Designing an antibody Fv against a Roseobacteraceae acylphosphatase

The site on this acylphosphatase from Roseobacteraceae posed a problem of mixed chemistry. Its largely helical surface placed exposed hydrophobic side chains among acidic and basic ones, so a binder had to cover the nonpolar parts without leaving buried charges unpaired. All structures and binding outcomes here came from computation, and none was measured.

Target sequence: MKARVTGRVQGVAFRAWTRSRADRLGLSGWVCNEDNGSVSALFDGQKGAVLAMIDELWEGPGAASVLDVQTEMVPHDDALSGFYIRY

Starting Fv: VH: QVQLLQSGAELVRPGSSVKISCKASGYTFTRFYMHWVKQRPGQGLEWIGQISALNGDTHYNGNFRDKATLTADKSSSTAYMHLSSLTSEDSAVYFCARSRPGAGILNYWGQGTLVTVSA VL: DIQMTQSPASLSVSVGETVTITCRASENIDNRLIWYQQKQGKSPQLLVYAGSVLRDGVPSRFSGSGSGTQYSLKINSLQSEDFGSYYCQHGYNNLITFGAGTKLEIK

Predicted starting complex, target first:
């Protein structure tokens, strides 16, 4: 599942926080800052873990102020391994 | 600090109705869903339904569609459940609990409201 | 509709013992499985979500496991405060089903 998070979400350790939570949930994928100030991510794994991750994005890390989380289902990608920050 | 504070115990007669409240504090009410759960004495948990605090959309367990009506008031950060046509089967503790829209994780619960239906 | 079969219905055990409670879904629920603890006279409290992830503050003697249709909650070295009822849950935000519960009593 792809997600785009808007609000005050860059410069607040959002990507590091996302990686930490995704690792606890056993998810593969990536998280990335976008030029327009949003954060984008891909989460791949068990549906219960993906849904829980999306719910956590609405909260974000303590310094973040999340306005919206937009999601899009995408096909499973067996080539994904681990969760990492993409630049 | 997240808190869900429910209205007090109700003693009501068969055939009447009751409306119980769940006042939310410590978070942005409109960003979460409110759920209601029934527990009869000595029995397990039974999901009644949920309401979006943002737009008022509801979903019900089919067993409760003709029994329960869920509403929410954004200005007071309060969710309500109206129970109609009460019988002894409706005597229970009723909990409110909140979730985000995804996984249905009920991470904070109210203290419960005892409803006793007695002749 | 997905049915949740939780077992055992009750256990009588002593402090220090290890307990396993199981929850079986009628179809693959893909780790959409949550565990709650309810102490006598109290509201339920979240223990485990996504099948195996502990809520912050839950003691490490609790662990969740499983996949597909079969899930378990394990309590190692049971403490006196662990007695009460335990419920599994599956679902989405708009459709929730609880297991029938497991009552954990002191022997």
């Amino acid at each position: 599942m792809k997600a785009r998070v808007t609000g005050r979400v860059q410069g607040v350790a959002f990507r590091a926080w996302t990686r930490s939570r995704a690792d606890r949930l056993g998810l593969s994928g990536w998280v990335c800052n976008e030029d327009n100030g949003s954060v984008s991510a891909l989460f791949d794994g068990q549906k219960g873990a993906v849904l829980a991750m999306i719910d956590e994005l609405w909260e974000g890390p303590g310094a973040a102020s999340v306005l919206d989380v937009q999601t899009e289902m995408v096909p499973h990608d067996d080539a994904l391994s681990g969760f990492y920050i993409r630049y | 600090q997240v808190q869900l504070l429910q209205s007090g115990a109700e003693l009501v007669r068969p055939g009447s109705s009751v409306k119980i409240s769940c006042k939310a504090s410590g978070y942005t009410f409109t960003r979460f869903y409110m759920h209601w759960v029934k527990q009869r004495p000595g029995q397990g948990l039974e999901w009644i339904g949920q309401i979006s605090a943002l737009n008022g959309d509801t979903h019900y367990n089919g067993n409760f569609r003709d029994k329960a009506t869920l509403t929410a008031d954004k200005s007071s950060s309060t969710a309500y459940m109206h129970l109609s046509s009460l019988t002894s089967e409706d005597s229970a503790v009723y909990f409110c609990a909140r979730s985000r829209p995804g996984a249905g994780i009920l991470n904070y619960w109210g203290q419960g409201t005892l409803v006793t239906v007695s002749a | 509709d997905i049915q949740m079969t939780q077992s055992p219905a009750s256990l009588s055990v002593s402090v220090g013992e290890t307990v396993t409670i199981t929850c079986r879904a009628s179809e693959n629920i893909d780790n959409r499985l949550i565990w709650y603890q309810q102490k006598q006279g109290k509201s339920p409290q979240l223990l485990v979500y996504a099948g195996s992830v502990l809520r912050d503050g839950v003691p490490s003697r609790f662990s969740g496991s499983g996949s597909g249709t079969q899930y378990s909650l394990k309590i190692n070295s049971l403490q006196s405060e662990d007695f009460g009822s335990y419920y599994c849950q599956h679902g989405y935000n708009n459709l929730i089903t609880f297991g029938a519960g497991t009552k954990l009593e002191i022997k």

Residues are numbered sequentially along each chain, without an antibody numbering scheme, and binder residues are marked VH or VL. In the starting model, CDR-H3 lay against target L51, D55, W58 and E59, CDR-L1 met target Q46, K47 and G48, and CDR-L2 reached target R24 and L25. Each trial was built on the best design so far and compared with it.

Carrying Y to R at position 49 and A to V at position 50 of VL, the binder in trial 1 was predicted to bind far worse than the start. The framework tyrosine had rested on target A52 and hydrogen-bonded to target E56, while the alanine had grazed target L25, G48 and A49. The variant could not be placed reliably on the target, so loss of the ring and crowding by valine both remained possible explanations.

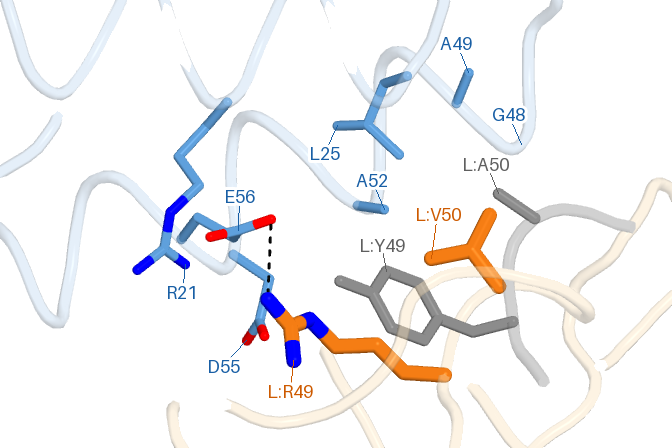
VL Y49 to R and A50 to V near target L25, A52 and E56, with old side chains gray, new ones orange and target residues blue. Throughout, dashed lines are the polar contacts of just the one model drawn; a bond that most other predictions lack is treated as absent in the text.

In trial 2, R to L at position 100 and G to N at position 104 of VH, with D to L at position 56 of VL, made a large step backward in predicted binding. VH R100 had lain against target D55 and W58, VH G104 had skimmed target D55, and VL D56 had formed a salt bridge with target R24. No dependable complex emerged, and the substitutions could not be judged separately.

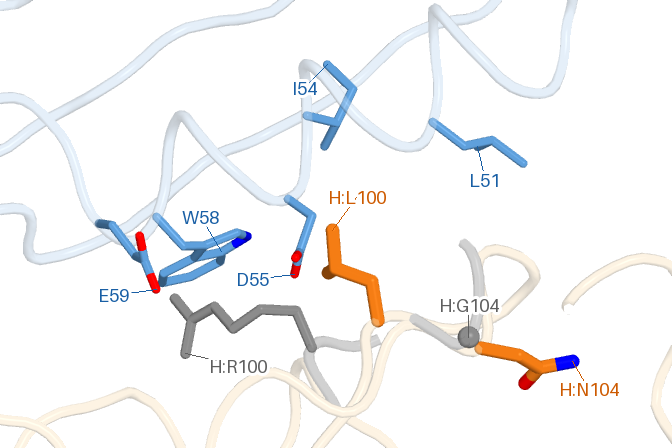
VH R100 to L and G104 to N, with target D55, W58 and E59.

The trial 3 variant, R to Y at position 31 and F to R at position 32 of VH, was dropped for far weaker predicted binding. VH R31 had donated a hydrogen bond to the backbone of target V66, and VH F32 had only brushed target E59. The new model was too uncertain to show what either replacement did.

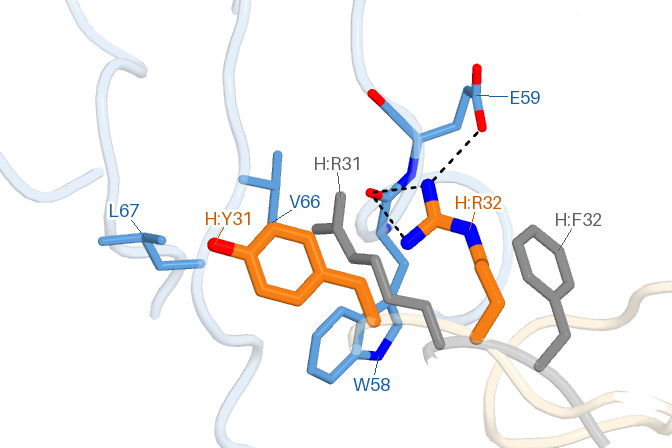
VH R31 to Y and F32 to R, with target W58, E59, V66 and L67.

In trial 4, the binder with D to F at position 56 of VL was predicted to underperform the start by a wide margin. Its placement was uncertain, but phenylalanine cannot replace the aspartate's salt bridge with target R24. Because this substitution came alone, it suggested that the charge pair mattered.

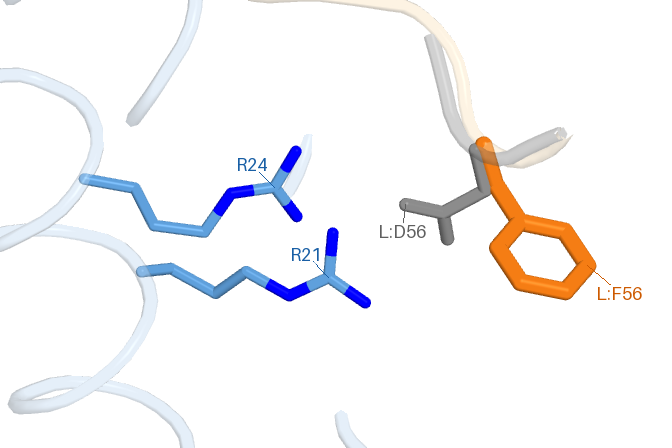
VL D56 to F beside target R21 and R24, with the variant laid onto the earlier design's pose.

With P to N at position 101 and A to M at position 103 of VH swapped in, trial 5 gave a much weaker predicted binder. The proline had lightly touched target D55 and W58. The alanine had sat against target L51, with its backbone hydrogen-bonded to target D55. Removing proline may have loosened the loop, or methionine may have been too long, but there was no trustworthy pose to decide between these ideas.

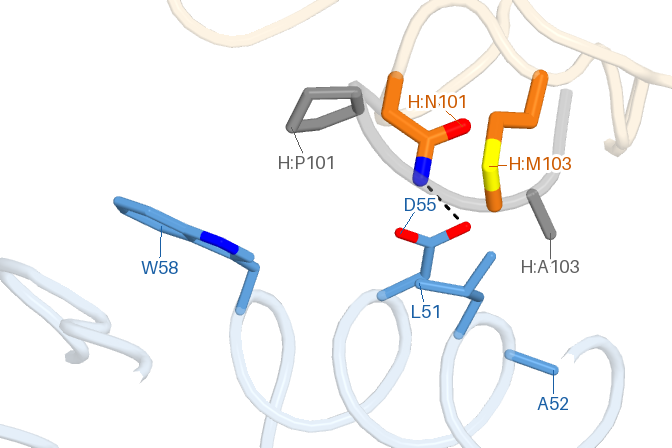
VH P101 to N and A103 to M, with target L51, A52, D55 and W58.

Carrying D to Y at position 56 of VL, the trial 6 binder was expected to bind far worse than the start, and it had no convincing placement. Tyrosine offers a hydroxyl that phenylalanine lacks, yet that was apparently no substitute for a negative charge facing target R24. The bulk of either ring may also have hurt.

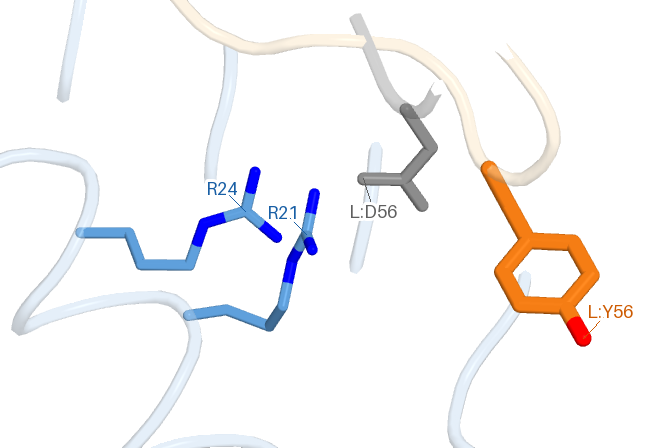
VL D56 to Y beside target R21 and R24.

For computed binding, N to D at position 31 and R to L at position 32 of VL were a large setback in trial 7. The asparagine had hydrogen-bonded to target Q46, and the arginine had stretched along target K47, G48 and L51. Together the substitutions made CDR-L1 more negative and altered its surface, but without a reliable complex the cause stayed open.

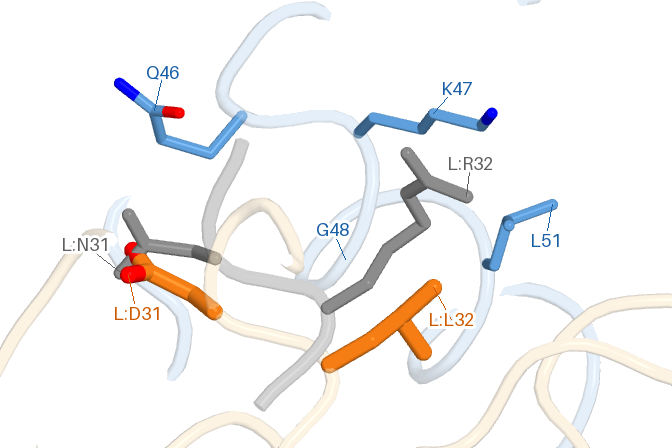
VL N31 to D and R32 to L, with target Q46, K47, G48 and L51.

The trial 8 variant, L to F at position 54 of VL, was discarded as a far poorer predicted binder. The leucine had bonded to target R24 through its backbone, which phenylalanine could also offer, so that contact did not explain the result. The ring may have disturbed CDR-L2, though the model was too uncertain to tell.

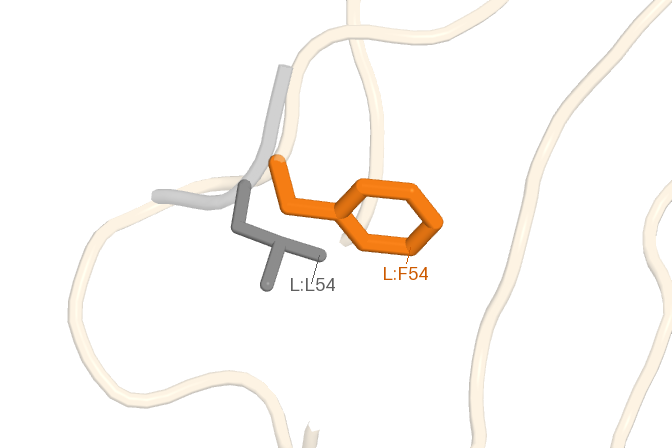
VL L54 to F, with no target residue close enough to draw.

In trial 9, the binder with D to E at position 30 of VL was predicted to outbind the start and became the best design so far. The aspartate had touched target Q46 and K47 and hydrogen-bonded to the backbones of target K47 and G48. Glutamate kept only the K47 packing and the backbone bond to G48, and VL N31 lost its hydrogen bond to target Q46. A longer acid may have sat more comfortably near the lysine, but the contacts did not account for the gain.

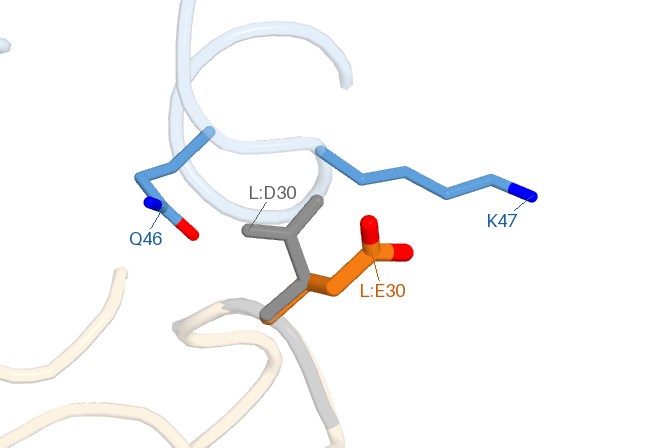
VL D30 to E beside target Q46 and K47.

Swapping in R to Y at position 100 and G to Y at position 102 of VH gave a stronger predicted binder in trial 10, and both were carried forward. In the preceding model, VH R100 had bonded to the backbone of target D55 and formed a salt bridge with target E59. VH Y100 instead hydrogen-bonded to E59 while still covering target D55 and W58. VH Y102 kept the glycine's backbone bond to D55, laid its ring against target L51 and I54, and hydrogen-bonded to target T71. Tyrosine suits such a hydrophobic patch with a polar rim, although neither substitution was tested alone.

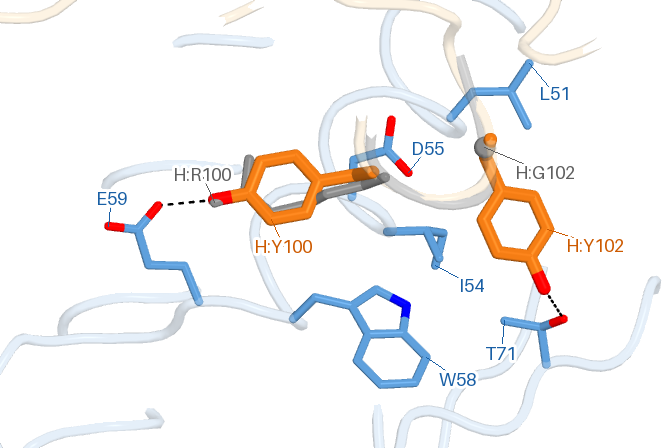
VH R100 to Y and G102 to Y, with target L51, I54, D55, W58, E59 and T71.

Carrying R to V at position 31 of VH, with Y to I at position 49 and A to S at position 50 of VL, the trial 11 binder was predicted to bind worse than the best design so far. VH V31 touched target W58 but gave up the arginine's contacts with target V66 and L67. VL I49 still met target E56, without the tyrosine's hydrogen bond or its contact with target A52. VL S50 remained as marginal as the alanine. Replacing hydrogen-bonding side chains with hydrocarbon was a plausible cost.

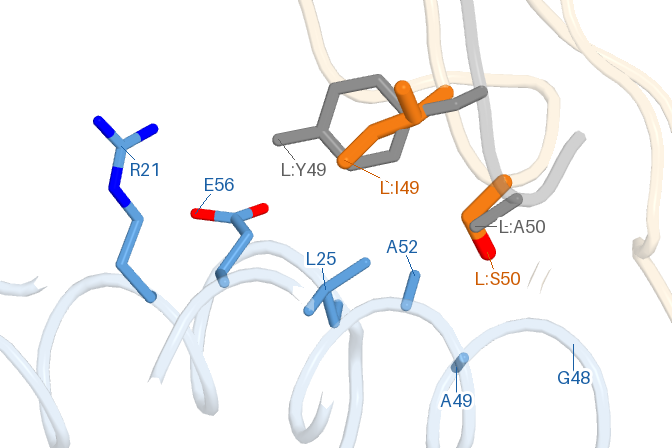
VL Y49 to I and A50 to S, with target L25, G48, A49, A52 and E56.

In trial 12, R to V at position 32 of VL was a step backward in modelled binding. Valine removed a positive charge from beside target K47 and touched both that lysine and target G48. Elsewhere, however, packing disappeared between VH P101 and target W58, VL Y49 and target E56, and VL V53 and target R24. The long arginine may have helped seat the whole Fv despite the local repulsion.

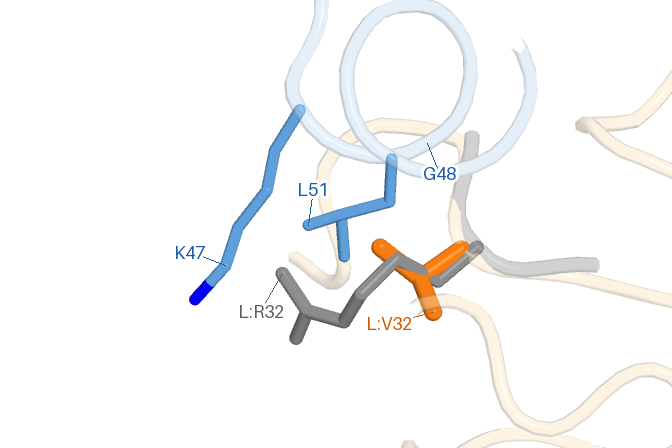
VL R32 to V, with target K47, G48 and L51.

The trial 13 variant, L to G at position 54 and Y to G at position 100 of VH with Y to S at position 92 of VL, was kept for better predicted binding. VH position 54 had no steady target contact before or after. VH G100 merely grazed target D55, and VL S92 lost the tyrosine's hold on target K47 and L51. Contacts also lapsed between VH R31 and target V66, and in the packing of VL R32 on target G48 and VL Y49 on target E56. In exchange, VH F32 settled against target W58 and E59, and VH R98 formed a salt bridge with E59. Removing bulk may have let these neighbours approach, but no single substitution could be credited.

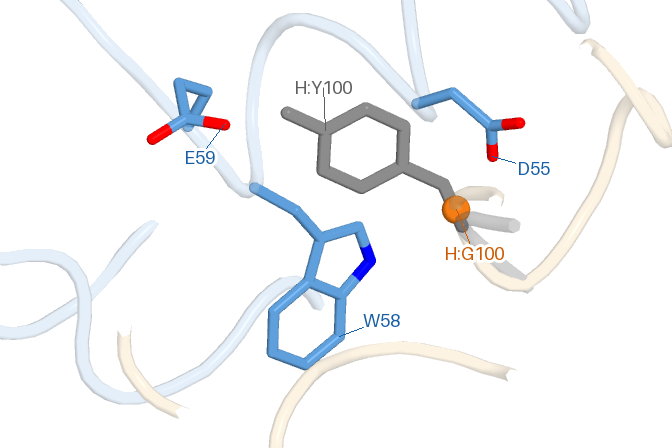
VH Y100 to G, with target D55, W58 and E59.

In trial 14, the binder with R to Y at position 31 and G to Q at position 104 of VH, plus Y to Q at position 49 of VL, was predicted to underperform the best design so far. VH Y31 stayed against target W58 and bonded to the backbone of target V66 instead of L67, while VH Q104 only skimmed target D55, as glycine had. VL Q49 lost the tyrosine's hydrogen bonds to target R21 and E56 and its close fit against target L25 and A52. That seemed the likeliest cost, despite new packing between VL A50 and target A49.

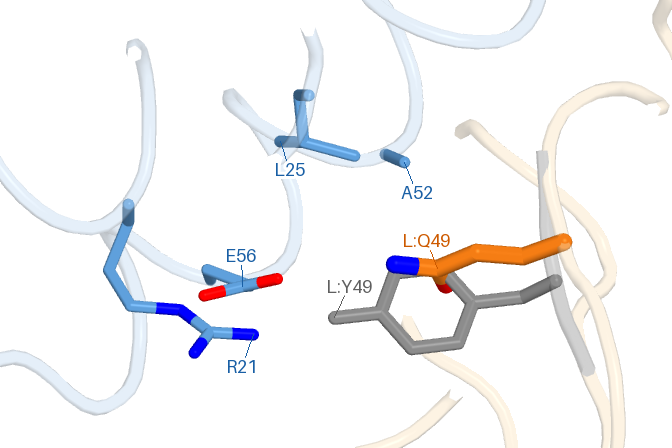
VL Y49 to Q, with target R21, L25, A52 and E56.

With L to I at position 95 of VL swapped in for trial 15, predicted binding ended up about the same, and leucine was retained. Neither isomer steadily touched the target. VL V53 gained packing against target R24 while VL Y49 lost it against target L25, consistent with a minor readjustment.

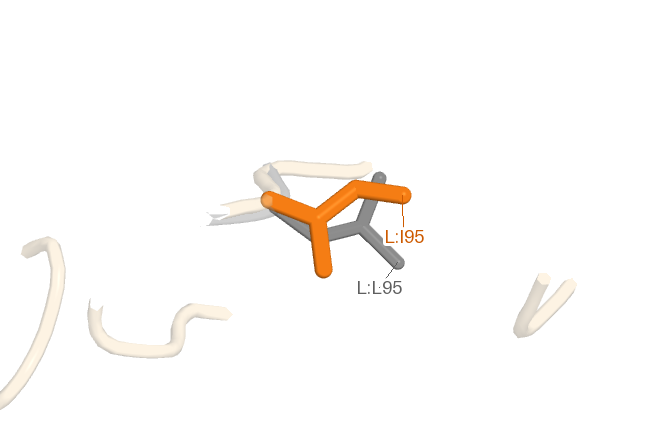
VL L95 to I, with no target residue close enough to draw.

Carrying R to N at position 31 of VH, the trial 16 binder was predicted to bind better and became the best design so far. Asparagine preserved the contact with target W58 and moved the hydrogen bond from the backbone of target L67 to that of V66. A short, neutral donor may cost less to immobilize and strip of water than arginine. Tyrosine had made the same contacts in trial 14, where the accompanying substitutions obscured its effect.

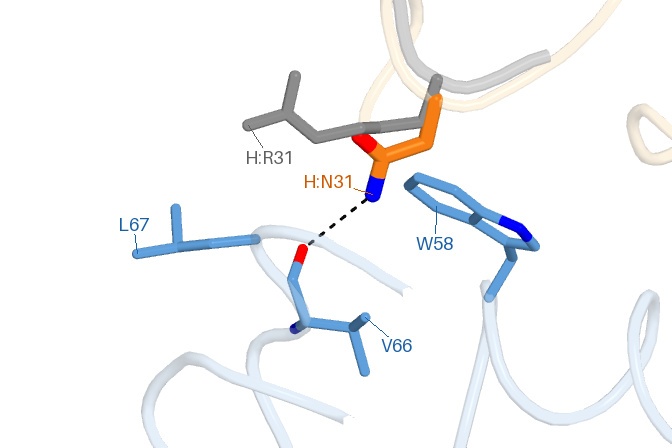
VH R31 to N, with target W58, V66 and L67.

In trial 17, N to T at position 31 and Y to D at position 102 of VH, with D to E at position 56 of VL, set predicted binding back and were not kept. VH T31 still touched target W58 but lost the bond to target V66. VH D102 retained its backbone bond to target D55, yet abandoned target L51, I54 and T71 and brought a like charge close to D55. VL E56 preserved the salt bridges with target R21 and R24, and VL R32 gained contact with target L51, so the VH substitutions were the more likely cause.

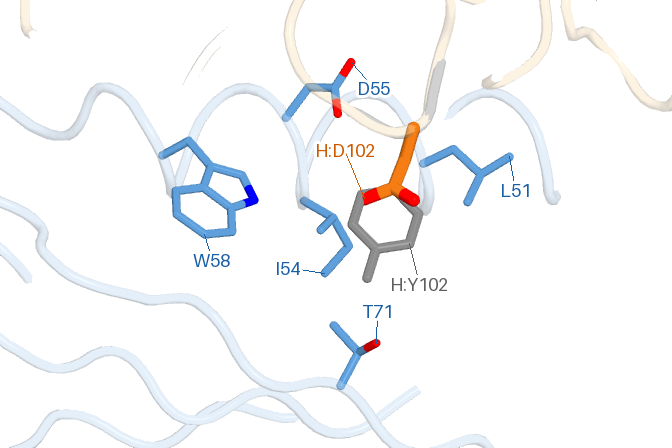
VH Y102 to D, with target L51, I54, D55, W58 and T71.

The best design overall came from trial 16 and was predicted to bind far better than the start, with a confidently modelled interface. It carried VH N31, G54, G100 and Y102 and VL E30 and S92.

Final Fv: VH: QVQLLQSGAELVRPGSSVKISCKASGYTFTNFYMHWVKQRPGQGLEWIGQISAGNGDTHYNGNFRDKATLTADKSSSTAYMHLSSLTSEDSAVYFCARSGPYAGILNYWGQGTLVTVSA VL: DIQMTQSPASLSVSVGETVTITCRASENIENRLIWYQQKQGKSPQLLVYAGSVLRDGVPSRFSGSGSGTQYSLKINSLQSEDFGSYYCQHGSNNLITFGAGTKLEIK

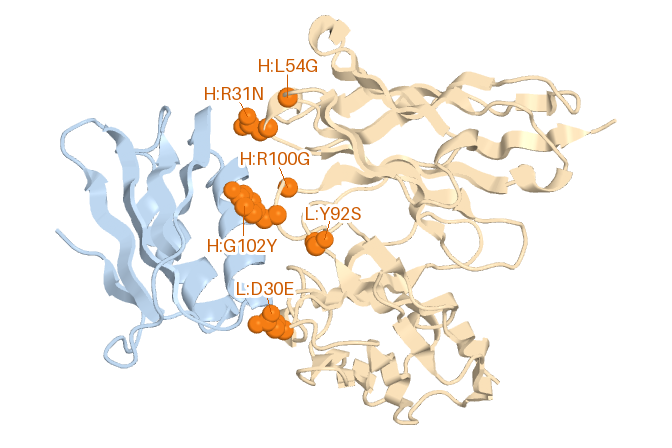
The whole final complex, with the target pale blue, the binder pale orange and side chains that differ from the start as orange spheres.

Taken together, the predictions favored a CDR-H3 that offered its backbone to target D55 while covering the adjacent hydrophobic surface: tyrosine at VH 102 over target L51 and I54, small VH A103 against L51, VH P101 against W58 and VH I105 against A52. Around this centre they favored aromatic VH F32 and basic VH R98 near target E59, and a short hydrogen-bond donor at VH 31 for the target V66 backbone. Small residues at VH 54, VH 100 and VL 92 were favored as a group.

In VL, the predictions favored an acid at position 56 facing target R21 and R24, glutamate at 30 beside target K47, and tyrosine at 49 spanning target R21, A52 and E56, although that tyrosine was only ever replaced alongside other residues. Single substitutions argued against aromatic rings at VL 56, phenylalanine at VL 54 and valine in place of VL R32. Combined substitutions argued, less directly, against an acid at VH 102 and added bulk at VH 103.